# Mutating a nanobody against a copper-binding protein from Azospira inquinata

The target is a copper-binding protein from Azospira inquinata, and the sequence used here may represent a single domain of it.

Target sequence: MSPIPIAGQGTVPAESEAPAIPALIRKVDIAKARVMLTHAPVPSLHMSAMTMYFPVKDPAQLQGLKPGMKVQVVFSEREGRVEVAGIRAEE

Starting nanobody (VHH) sequence: QVQLAESGGGLVQAGGSLRLSCAASGRNLRRLFVGWFRQAPGKERDFVAGIRFIDDELYYADSVKGRFTITRDNYKNTLYLQMDSLKPEDTAVYYCKGLFFDDEEQEVVVVWGQGTLVTVSS

The site includes a loop bearing target H46, M47 and S48, strands that present R34, M50, M52, Y53, E77, R81 and V82, and a further loop residue, G80. Numbering runs sequentially along each chain and follows no antibody scheme. All structures and binding effects described here are inferred by computation, not observed in experiments.

In the starting complex, binder F33 and F47 rest against target H46, and binder L32 against target M50. CDR3 supplies the rest of the interface, including salt bridges to target R34, E77 and R81 and backbone hydrogen bonds with target Y53 and G80. Each variant is made from, and compared with, the best design so far, called the parent sequence.

## F101->W + Q106->E

Introduced into CDR3, F101->W + Q106->E is a major setback for predicted binding. Binder W101 lies against target M52, as the phenylalanine did. Binder E106 forms a salt bridge with target R34 but lacks the backbone hydrogen bond that Q106 made with target Y53. The pose shifts, and binder E107 no longer rests on Y53. The new charge pair seems a poor exchange for the original alignment, although neither mutation can be blamed individually.

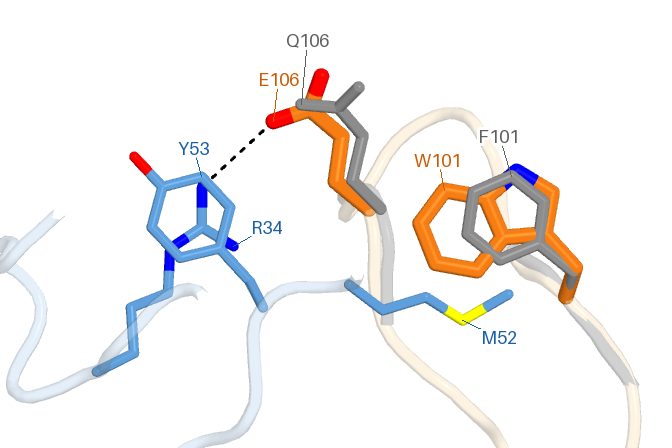
Q106->E + F101->W near target R34, M52 and Y53, with the old binder laid onto the new pose, old side chains in gray, new ones in orange and target residues in blue. Throughout, dashed lines are the polar contacts of just the one model drawn; the text follows the consensus of the predictions, so the two can differ.

## E107->D

The model indicates that E107->D greatly weakens the interface. In the parent sequence, this CDR3 glutamate pairs with target R34 and R81 while lying against target Y53. Aspartate retains only the R81 salt bridge, and the pose shifts. Since the charge is unchanged, the likely cause is reach: a side chain shorter by one methylene cannot serve both arginines.

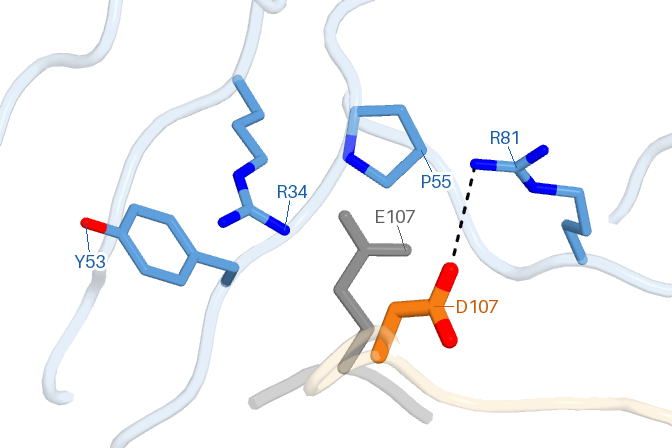
E107->D with target R34, Y53, P55 and R81.

## F33->L + E107->V

The computed effect of F33->L + E107->V on binding is strongly unfavorable. The variant has no reliable pose, so its contacts cannot be described. It removes the CDR1 ring that rested on target H46 and the CDR3 carboxylate that engaged target R34 and R81. Losing the carboxylate is plausibly costly, given the aspartate result, but the two effects are not separated.

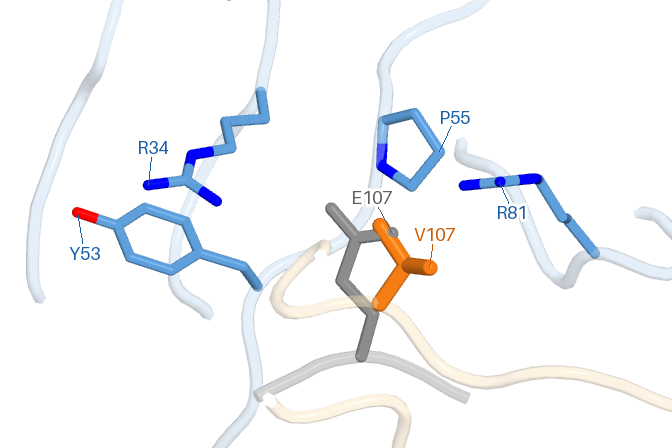
E107->V with target R34, Y53, P55 and R81.

## R52->F

With R52->F, predicted binding falls far below that of the parent sequence. The CDR2 arginine only grazes target H46 and S48, whereas phenylalanine presses against target H46 and M47, and binder W112 gains a hydrogen bond to target E77. These added contacts do not explain the loss. A rigid, bulky ring may be hard to accommodate beside this target loop.

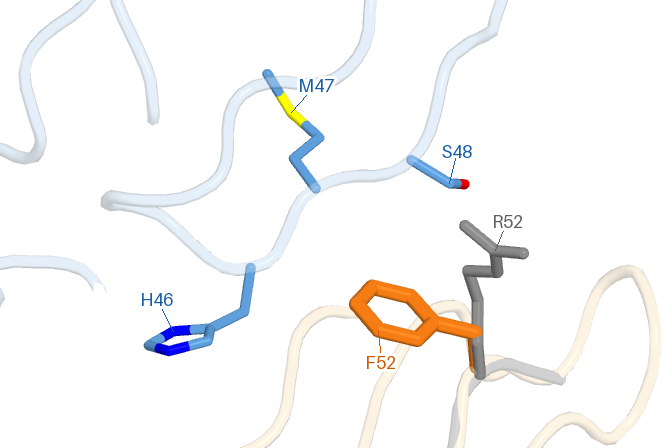
R52->F near target H46, M47 and S48, with the old binder laid onto the new pose.

## I54->E + F101->Y

The binder with I54->E + F101->Y is expected to bind more tightly than the parent sequence. In CDR2, an isoleucine that scarcely reached target S48 becomes a glutamate that hydrogen-bonds to it, and binder Y59 comes to rest on target H46. In CDR3, Y101 preserves the aromatic contact with target M52. A polar partner suits an exposed serine, but the gain can only be assigned to the pair. Both mutations enter the parent sequence.

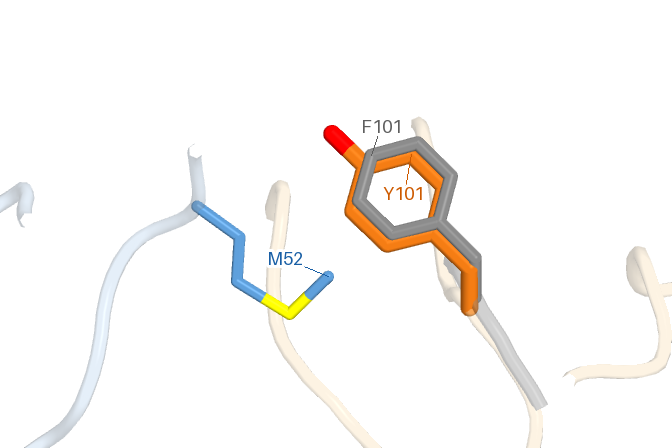
F101->Y with target M52.

## R30->S

R30->S leaves modelled binding essentially as it was. Neither arginine nor serine makes lasting contact with the target from this CDR1 position, which probably explains why length and charge matter so little. The parent sequence keeps R30.

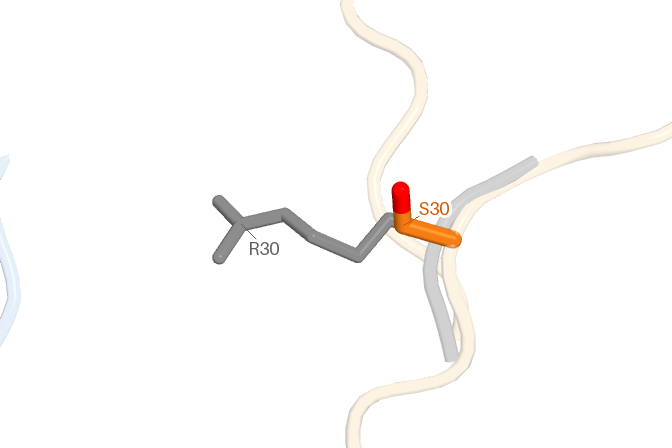
R30->S, with no target residue close enough to be drawn.

## D103->P

In this binder, D103->P is a predicted improvement. Neither residue touches the target consistently, so direct contacts do not account for it. Proline restricts the backbone and may hold CDR3 in a shape suited to binding; removing a charge from the acidic stretch of this loop could also contribute. P103 is carried forward.

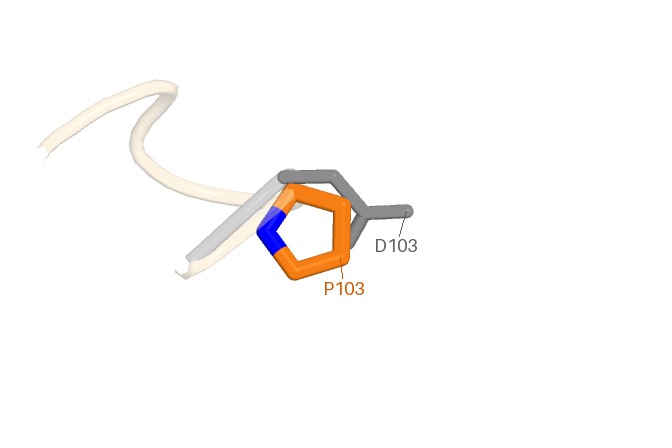
D103->P, with no target residue near enough to appear.

## V108->A

According to the model, V108->A strengthens the interface. The CDR3 valine lies against target M52 and V82, while alanine touches only V82. Other contacts also disappear: binder L99 leaves target L45, binder E105 loses its salt bridge to target R34, and binder V110 no longer rests on target R81.

The contacts alone therefore do not explain the gain. One possibility is that branched valine crowds this hydrophobic patch and a methyl group lets CDR3 settle more comfortably. A108 joins the parent sequence.

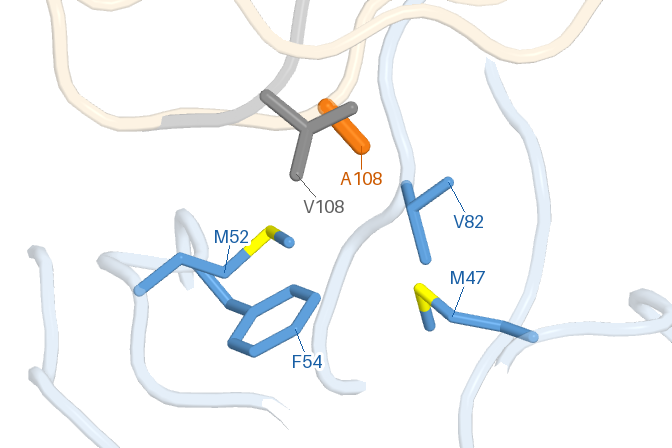
V108->A with target M47, M52, F54 and V82.

## Y59->S + A108->V

The calculated effect of Y59->S + A108->V on binding is unfavorable. In CDR2, serine gives up the tyrosine's contact with target H46. The restored valine again reaches target M52, the binder's E105 and V110 recover their lost contacts with target R34 and R81, and binder R52 settles against target S48. The decline agrees with the preference for alanine at 108, although S59 may share responsibility. The parent sequence is unchanged.

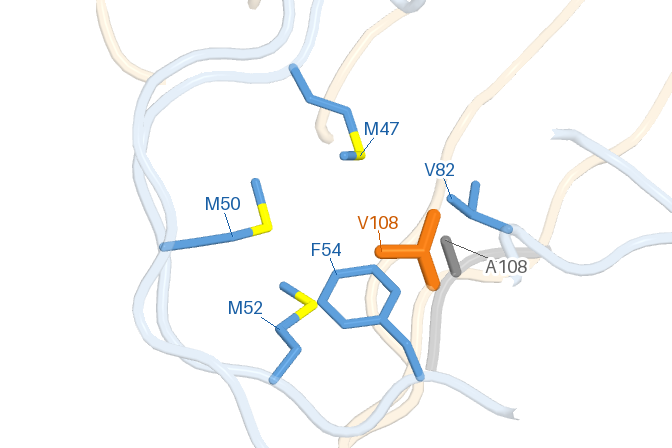
A108->V with target M47, M50, M52, F54 and V82.

## L32->I

Relative to the parent sequence, L32->I brings no real change in predicted binding. The CDR1 isoleucine keeps the leucine's contact with target M50 and adds target M47, while binder E54 fits more closely against target S48. Flexible methionine side chains can presumably adapt to either isomer. L32 is retained.

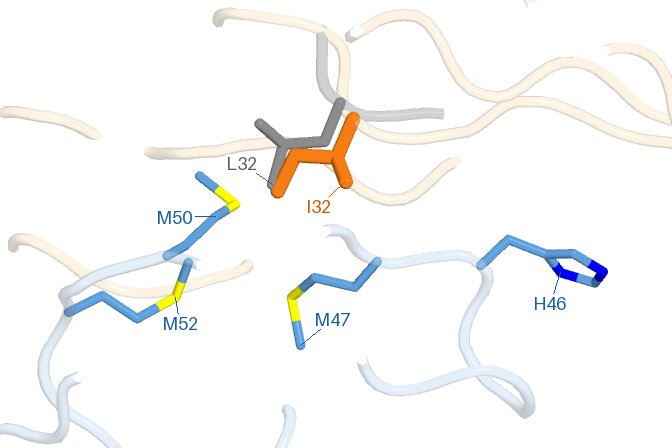
L32->I with target H46, M47, M50 and M52.

## E107->Q + A108->E

The binder with E107->Q + A108->E is predicted to bind far more weakly than the parent sequence. Q107 still rests on target Y53, but a hydrogen bond to target R34 replaces the salt bridges to R34 and R81. E108 touches target V82, placing a charge against a hydrophobic residue. Binder Q106 loses its packing on Y53, while binder V110 gains contact with R81 and binder W112 a hydrogen bond to target E77.

Moving the carboxylate along by one residue thus appears to suit neither position, though the separate costs are unknown.

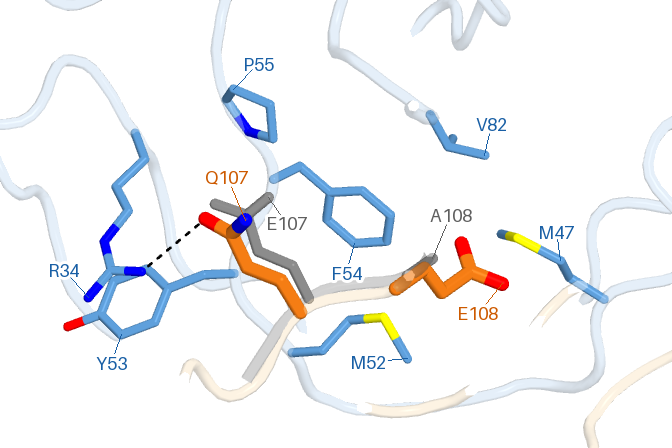
E107->Q + A108->E with target R34, M47, M52, Y53, F54, P55 and V82.

## E54->Q

E54->Q has little effect on computed binding. Glutamate hydrogen-bonds to target S48; glutamine bonds to that residue's backbone and lies against both S48 and target M50. Binder R52 also comes into contact with target H46 and M47. Negative charge therefore seems dispensable at this CDR2 position when a polar group of similar reach remains. The parent sequence keeps E54.

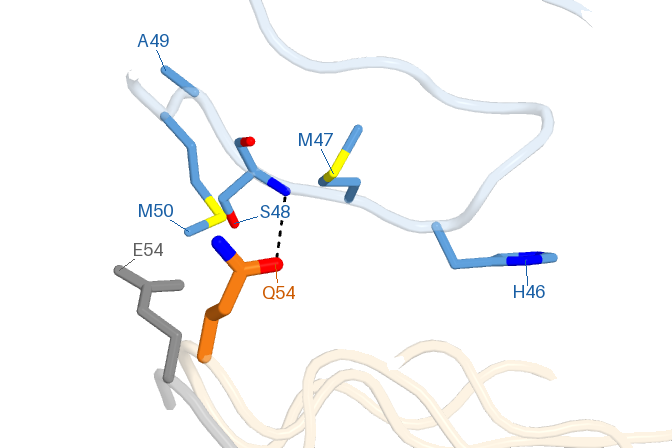
E54->Q with target H46, M47, S48, A49 and M50.

## Y59->G

Introduced alone, Y59->G is a neutral change for predicted binding. Glycine abandons the tyrosine's contact with target H46, suggesting that this ring contributes little, perhaps because binder F33 and F47 already flank the histidine. This makes valine the likelier cause of the decline with Y59->S + A108->V, although serine itself is not tested alone. Y59 stays.

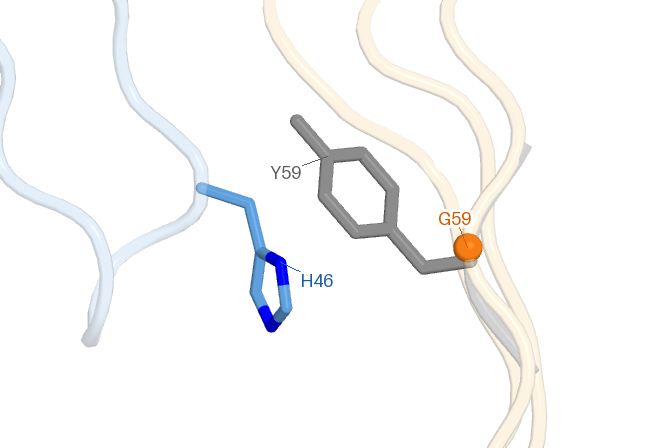
Y59->G with target H46.

## V110->R

In the model, V110->R leaves the strength of the interface about the same. Arginine preserves the valine's packing on target E77 and G80 and its backbone hydrogen bond with G80. It adds a salt bridge to E77, and binder E54 draws against target S48. The new pair may offer little because binder K97 already engages E77 in the parent sequence, and surface charges compete with water. V110 is kept.

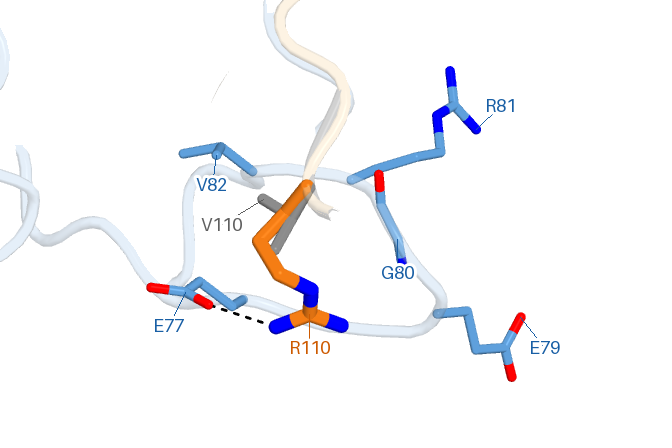
V110->R with target E77, E79, G80, R81 and V82.

## R52->Q

The predicted effect of R52->Q on binding is negligible. Glutamine rests against target H46, which arginine only brushed, and binder Y59 loses its contact with that histidine. Because the positive charge can be removed here, the earlier loss with phenylalanine more plausibly reflects ring bulk or hydrophobicity, though the parent sequences differ. R52 remains.

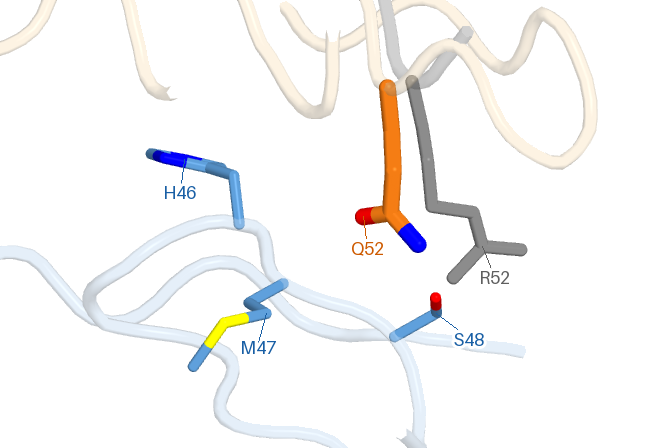
R52->Q with target H46, M47 and S48.

## V109->A

Against the parent sequence, V109->A shows no appreciable change in modelled binding. Both side chains make only glancing contact with target G80, and elsewhere binder E54 gains packing on target S48. Unlike its CDR3 neighbor at 108, this position appears indifferent to the removal of valine's branches. The mutation is not adopted.

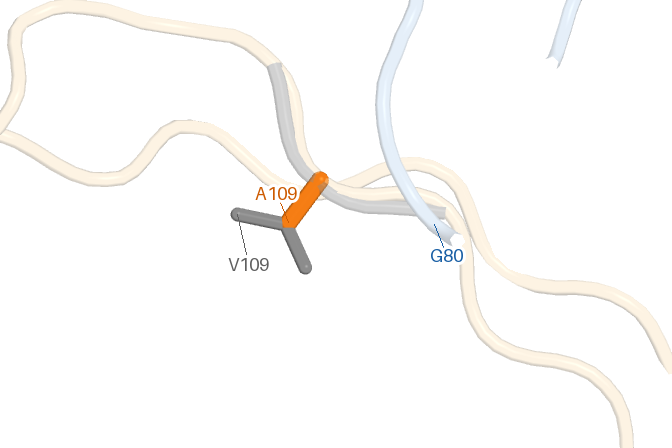
V109->A with target G80.

## V109->S

The binder with V109->S is expected to bind about as well as the parent sequence. Serine, like valine, merely skims target G80, and binder E54 again lies closer against target S48. Tolerance of a hydroxyl suggests that the interface does not rely on hydrophobic burial here. V109 is retained.

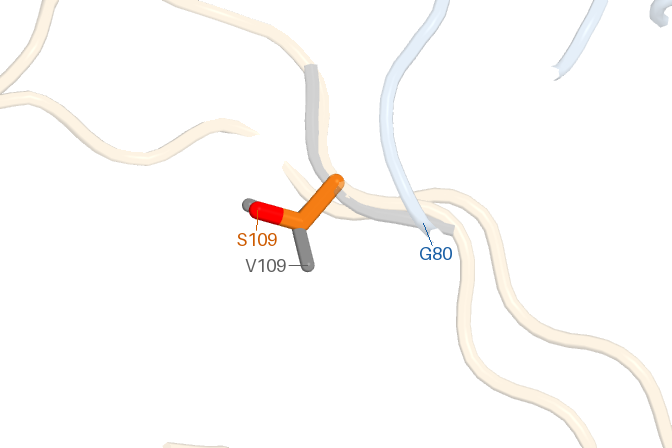
V109->S with target G80.

## The resulting design

The best design carries I54->E + F101->Y + D103->P + V108->A. It is predicted to bind far better than the starting nanobody, and its interface is modelled with confidence.

Final sequence: QVQLAESGGGLVQAGGSLRLSCAASGRNLRRLFVGWFRQAPGKERDFVAGIRFEDDELYYADSVKGRFTITRDNYKNTLYLQMDSLKPEDTAVYYCKGLFYDPEEQEAVVVWGQGTLVTVSS

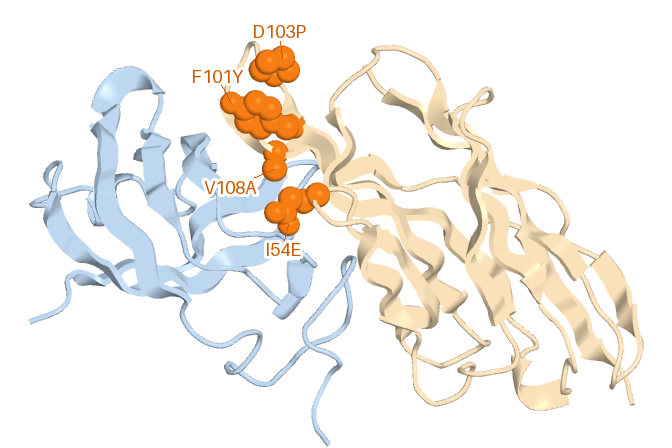
The whole final complex, with the target in pale blue, the binder in pale orange and side chains that differ from the start as orange spheres.

## What the predictions favor for this target

The predictions favor an interface built around CDR3. The clearest requirement is glutamate at binder position 107, apparently for both the charge and the length needed to join target R34 and R81 while resting on Y53. Around it, binder Q106 and V110 form backbone hydrogen bonds with target Y53 and G80, and binder K97 pairs with target E77. Alanine is preferred to valine at binder position 108, facing target V82, and proline to aspartate at 103, away from the target.

The best design covers target M47, M50 and M52 with binder L99, L32 and Y101, respectively, and target H46 with aromatic residues including binder F33 and F47. Their individual importance is largely untested. Target S48 accepts either glutamate or glutamine at binder position 54. Binder positions 30, 32, 59, 109 and 110 tolerate the single mutations tried, without gain.

The predictions argue against shortening E107, placing phenylalanine at binder position 52, and the combinations that remove the charge at 107 or disrupt backbone pairing with target Y53. Extra contacts are not enough in themselves: the modelled gains are more consistent with preserving the CDR3 anchors and easing their fit.